A nanobody against a TadG-like domain from Arthrobacter

The target was a putative Flp pilus-assembly TadG-like N-terminal domain-containing protein from an unclassified Arthrobacter, possibly just one domain of it: MLVVTVVLAVSSVYIGHKKLLSVADGAALAAADTYSIDVDSGGTTTPLPSLQDARVEESASGYLVATGAAARFDQLTVDPATGTADGRTARVVLTAVVRPPIVNFLVPDGIPIVVQADARAQLVR

The binder was a nanobody, and it began with this sequence: QVQLVESGGGLVQAGGSLRLSCAASGSSSSTFPIGWYRQAPGKQRELVAAITGAGSTYYADSVKGRFTLSRDNAKNTVYLQMNSLKPEDTAVYYCNVVFRPDYWGQGTQVTVSS

Residues are numbered sequentially along each chain, without an antibody numbering scheme. All the structures and binding outcomes here came from computation, and none was measured.

The site was largely helical. It ran from the target's charged R55, E57 and E58, past S61, L64, V65 and A66, to a loop glycine, G68, and the helical A70 and A71. Alongside lay a loop stretch from Q75 to V78.

In the starting model, the binder's P33 in CDR1 rested on target S61. From CDR2, A50, T52 and Y58 gathered around target V65, with Y58 also reaching G68 and A71. In CDR3, F99 lay against target S61, L64, V65, A70, L76, T77 and V78, and its backbone hydrogen-bonded to that of V78. Its neighbour R100 formed a salt bridge with target E57. Each mutant was built from the best design so far, which I'll call the working design, and compared with it.

We begin in CDR3. With F99R, the predicted hold of the binder on the target loosened sharply. The phenylalanine had sat between the helix and the loop, among mostly nonpolar side chains, and with arginine there the binder could no longer be placed reliably. The likely reason is that a flat, greasy ring suits such surroundings, while a charged group pays heavily for leaving water. The starting sequence remained the working design.

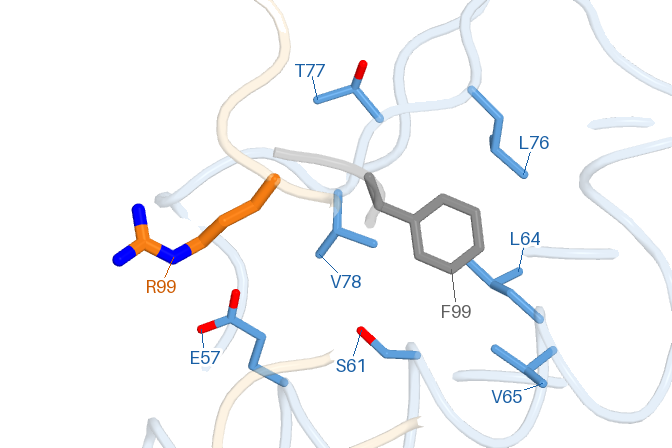
F99R laid onto the earlier pose near target L64, V65, L76 and V78, with the old side chain gray, the new one orange and target residues blue. Dashes in these pictures mark polar contacts in a single prediction; the description keeps to bonds found in a majority of the models.

When introduced into CDR2, Y58K impaired predicted binding. The tyrosine had covered target V65, G68 and A71, and the lysine mutant had no trustworthy pose. Glycine and alanine leave a shallow surface that a ring can lie across, and they offer nothing to balance a charge, which may explain the loss. Tyrosine stayed.

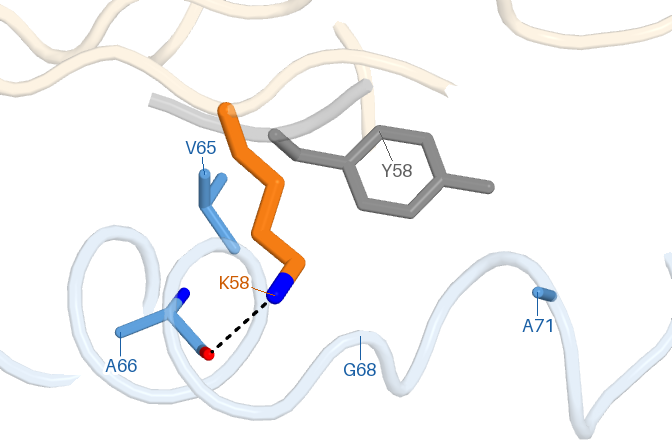
Y58K beside target V65, A66, G68 and A71.

Here was the deal with P33F+R100H: it was predicted to bind far worse. It put a bulky ring where proline had met target S61, and it removed the arginine that paired with target E57. No dependable pose emerged. Crowding against the helix is a plausible cause, but the two replacements could not be separated, and neither was kept.

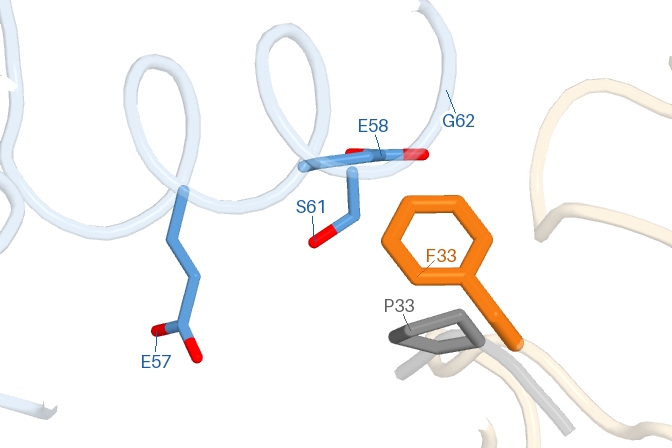
P33F with target E57, E58, S61 and G62.

With S28R+P33S, both in CDR1, the modelled hold tightened. S28 had made no steady contact, whereas the longer arginine just reached target A54 and R55. Serine at 33 traded proline's firmer contact with target S61 for light ones with S61, G62 and V65. Elsewhere, the binder's framework Q44 gained a hydrogen bond to the target's R99. Extra reach or a more flexible loop might have helped, though neither replacement can take the credit alone. This became the working design.

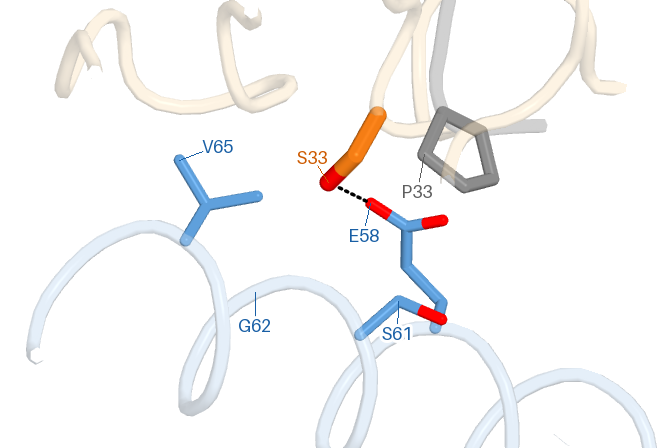
P33S facing target E58, S61, G62 and V65.

Introducing F32H+A50P severely impaired predicted binding. F32 had only grazed target E58, while A50 had sat directly against target V65, and the mutant found no convincing placement. Proline removes a backbone hydrogen-bond donor and can distort a strand, so I would suspect position 50, although the histidine could have contributed. Both were dropped.

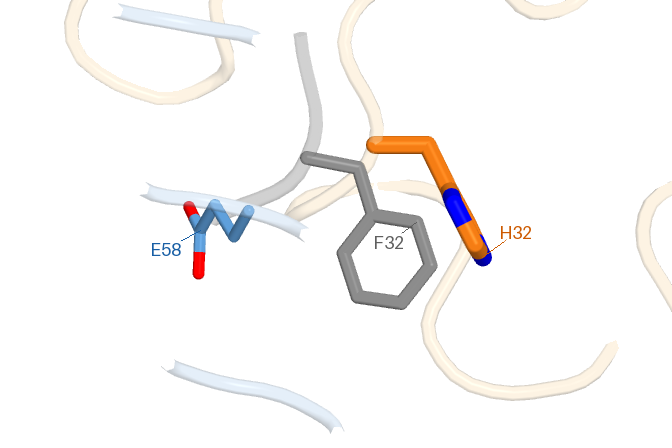
F32H near target E58.

The R28N+V98T mutant was expected to bind worse. The shorter asparagine gave up arginine's light contacts with target A54 and R55 and merely brushed E58. In CDR3, threonine still leaned on target V65, as valine had. The two have much the same shape, but threonine brings a hydroxyl to a nonpolar contact. Either that or the lost reach and charge at 28 could have been the cost, and the working design stood.

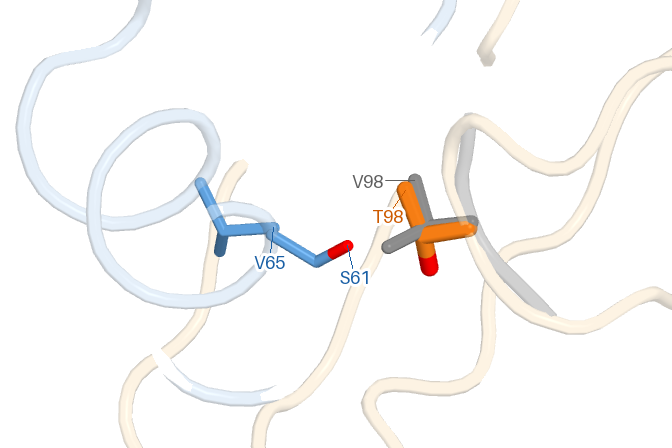
V98T next to target S61 and V65.

With F32T+S56V, the computed hold grew tighter. Threonine at 32 skimmed target E58 much as phenylalanine had. In CDR2, serine at 56 had hardly met target V65, but valine settled against A66, and the binder's R28 now rested properly on target A54. A small hydrophobic side chain is a natural partner for an alanine methyl group, so that contact offers a reasonable explanation, though S56V was never tried alone. Both replacements joined the working design.

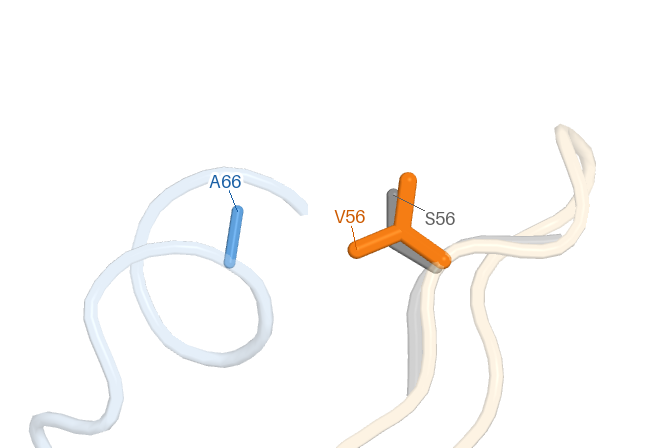
S56V beside target A66.

When introduced together, S29A+A54D had essentially no effect on predicted binding. This A54 was the binder's own, in CDR2. Neither position touched the target steadily before or after, which is presumably why even a new negative charge made so little difference. The pair was not carried forward.

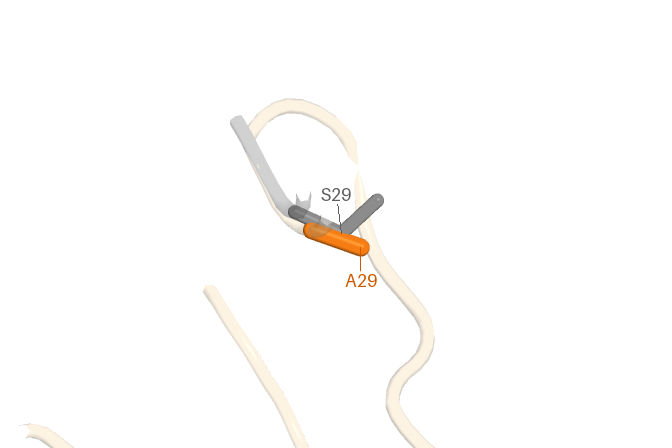
S29A, with no target residue close enough to be drawn.

Now for A50V: it was predicted to bind far worse. Alanine had fitted against target V65, and with valine the model lost any reliable pose. You might expect a larger hydrophobe to improve a hydrophobic contact, but that requires spare room. This single replacement suggested there was none, in keeping with the earlier proline mutant. Alanine was retained.

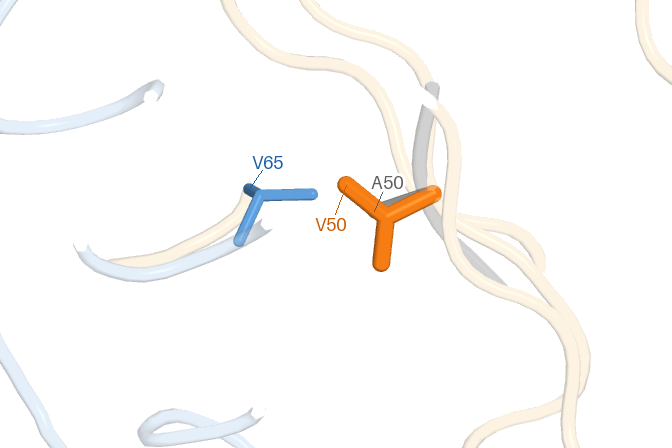
A50V against target V65.

With S33V+Y58V, the predicted hold became much looser. S33 had lightly touched target S61, G62 and V65, and Y58 had by now been lying over G68 and A70. The mutant could not be positioned with confidence. Valine may have been too branched at the first position, too short at the second, or both. The working design was unchanged.

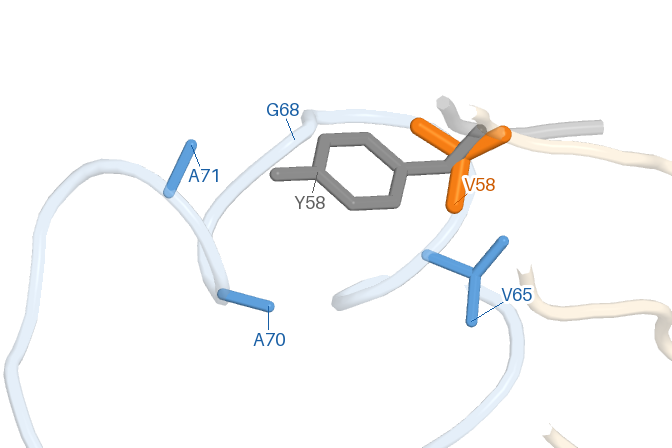
Y58V with target V65, G68, A70 and A71.

On its own, R100N left predicted binding about where it was. The arginine's original salt bridge had already faded to glancing contacts with target E57 and T77, and asparagine made no steady contact at all. So a charge pair that looked attractive in the first model seemed dispensable in this background. With no gain from the change, R100 stayed.

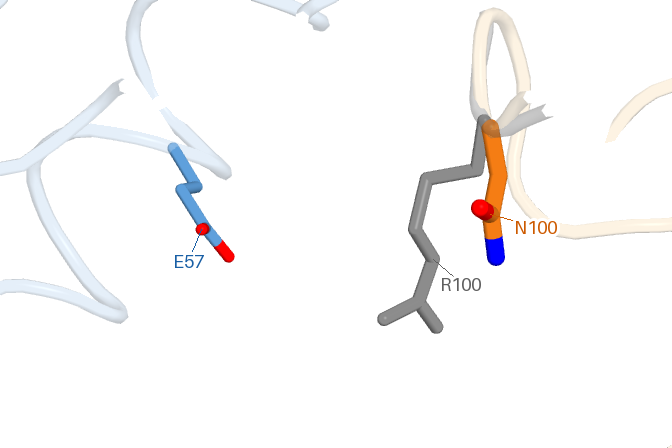
R100N near target E57.

As for Y58I+R100T, it was expected to bind far worse. Tyrosine had spanned target G68 and A70, arginine had been only marginally involved, and no credible pose remained. Since position 100 had just tolerated asparagine, suspicion falls mainly on 58. Lysine, valine and isoleucine there had all appeared in poorer mutants, which suggests that the patch wanted a broad ring and that hydrophobicity alone was not enough. Neither replacement was kept.

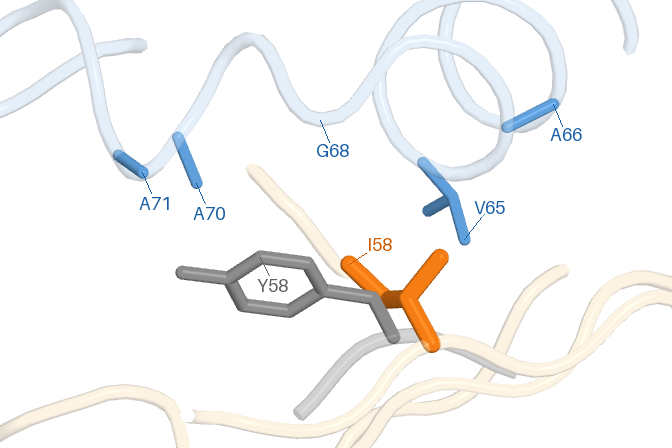
Y58I among target V65, A66, G68, A70 and A71.

With A50E+F99Y, the modelled hold weakened drastically. Glutamate brought bulk and charge to the close contact with target V65. Tyrosine kept the ring at 99 but added a hydroxyl where phenylalanine had nestled among target L64, V65, L76 and V78. The pose became too uncertain to read. Position 50 had already proved sensitive, so this result cannot tell us whether tyrosine alone would be tolerated at 99. The pair was discarded.

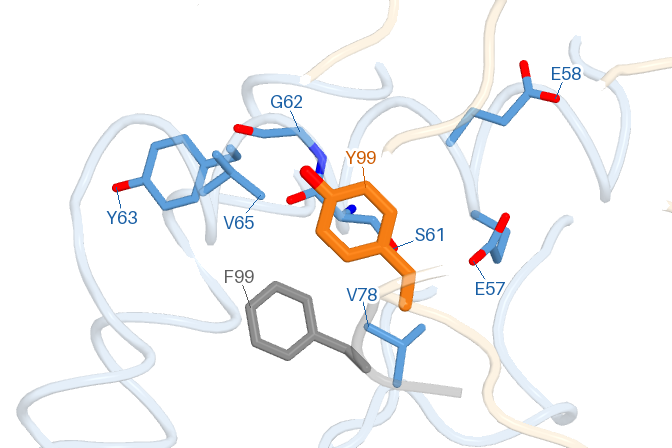
F99Y laid onto the earlier pose, near target E57, E58, S61, V65 and V78.

Introducing R28G+S33P made little difference to predicted binding. R28 had rested on target A54 and E58 and formed a salt bridge with E58, while sitting close to the like charge of R55. Glycine lost all of that, and the restored proline pressed on target V65, which serine had only brushed. The whole binder shifted. It lost the hydrogen bond from T31 to target E58, along with the contacts from A50 to V65 and from Y58 to A70. In return, its L47 met target A70 and A71, and Y58 gained V65. The new nonpolar contacts apparently offset the losses, and the working design stayed as it was.

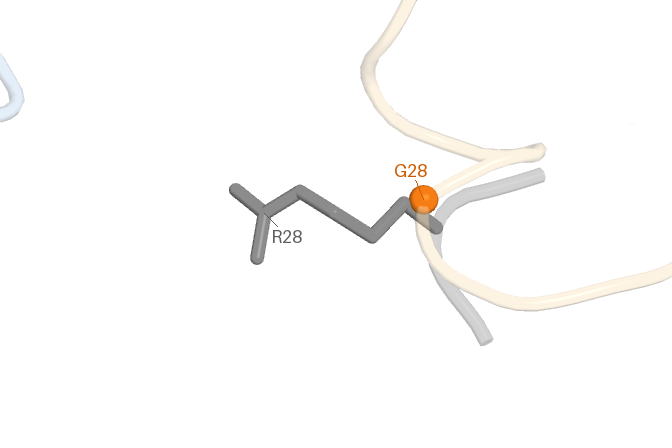
R28G, with the old binder laid onto the new pose and no target residue close enough to be drawn.

Here was how P101N fared: it was predicted to bind better. This CDR3 proline had leaned on target T77, and asparagine touched it only faintly, while the binder's V98 regained a firm contact with target V65. The local contacts do not explain the gain. Perhaps releasing proline's constraint on the backbone let the loop seat more comfortably. P101N entered the working design.

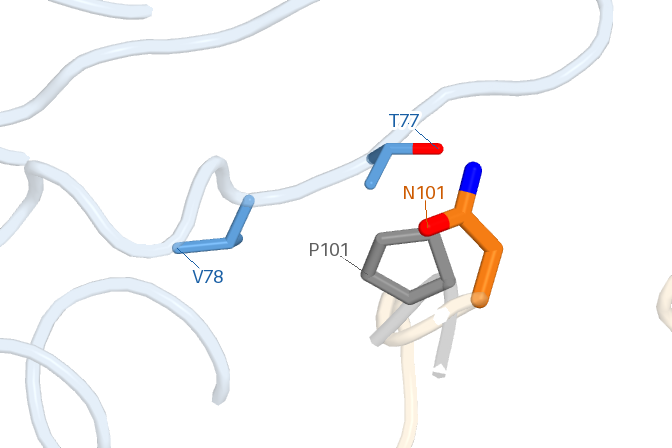
P101N beside target T77 and V78.

With T32I+T57N, the computed hold slackened greatly. Isoleucine grazed target E58 just as threonine had, and asparagine at 57, in CDR2, lost a faint contact with target V65. The larger changes came around target E58, which lost its salt bridge and close contact with the binder's R28 and its hydrogen bond with T31, and hydrogen-bonded to S33 instead. That exchange may have been a poor one without a compensating shift like the one seen earlier, but we cannot say which replacement caused it. Both were left out.

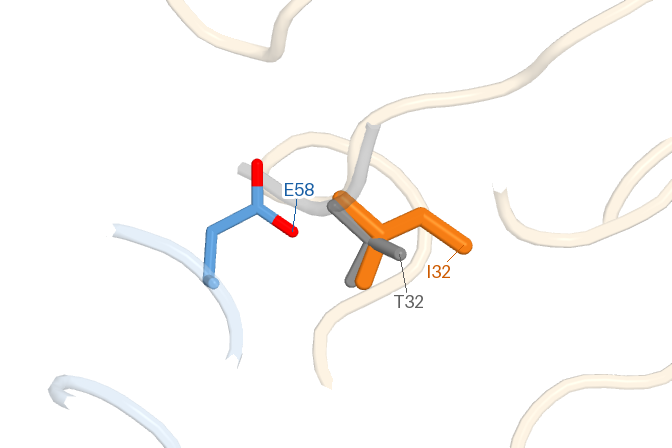
T32I near target E58.

The best design overall therefore carried S28R+F32T+P33S+S56V+P101N. It was predicted to bind far better than the start, with moderate confidence in the modelled interface, and this was its sequence: QVQLVESGGGLVQAGGSLRLSCAASGSRSSTTSIGWYRQAPGKQRELVAAITGAGVTYYADSVKGRFTLSRDNAKNTVYLQMNSLKPEDTAVYYCNVVFRNDYWGQGTQVTVSS

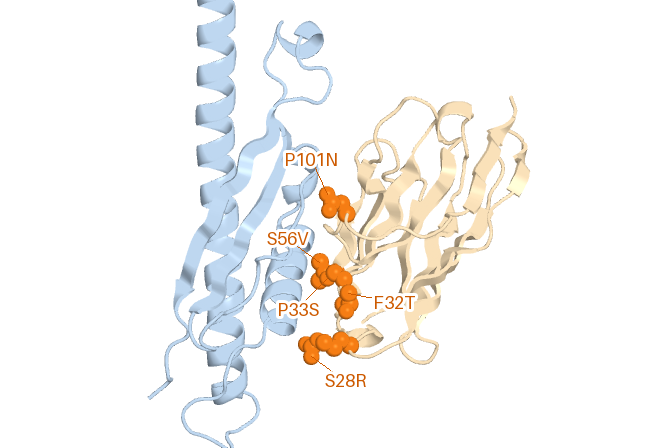
The final complex, with the target pale blue, the binder pale orange and the side chains that differ from the start as orange spheres.

So what did this target want? The predictions favored a nonpolar core around target V65. On the binder, that meant phenylalanine at 99, between helix and loop with its backbone bonded to target V78, and tyrosine at 58, across target G68, A70 and A71. It also meant a small alanine at 50, with T52 and V98 completing the cover of V65. Valine at 56, against target A66, belonged to a favored pair, and asparagine was preferred to proline at 101.

Around the rim, the best model used polar contacts: binder R28 and T31 to target E58, and binder Q44 to target Q75 and R99. The arginine could be given up when the pose shifted, and binder positions 29, 54 and 100 tolerated the changes tested in isolation from the core. Serine or proline was acceptable at 33. Above all, the predictions argued against charge at 58 or 99, against giving up the ring at 58, and against anything larger than alanine at 50.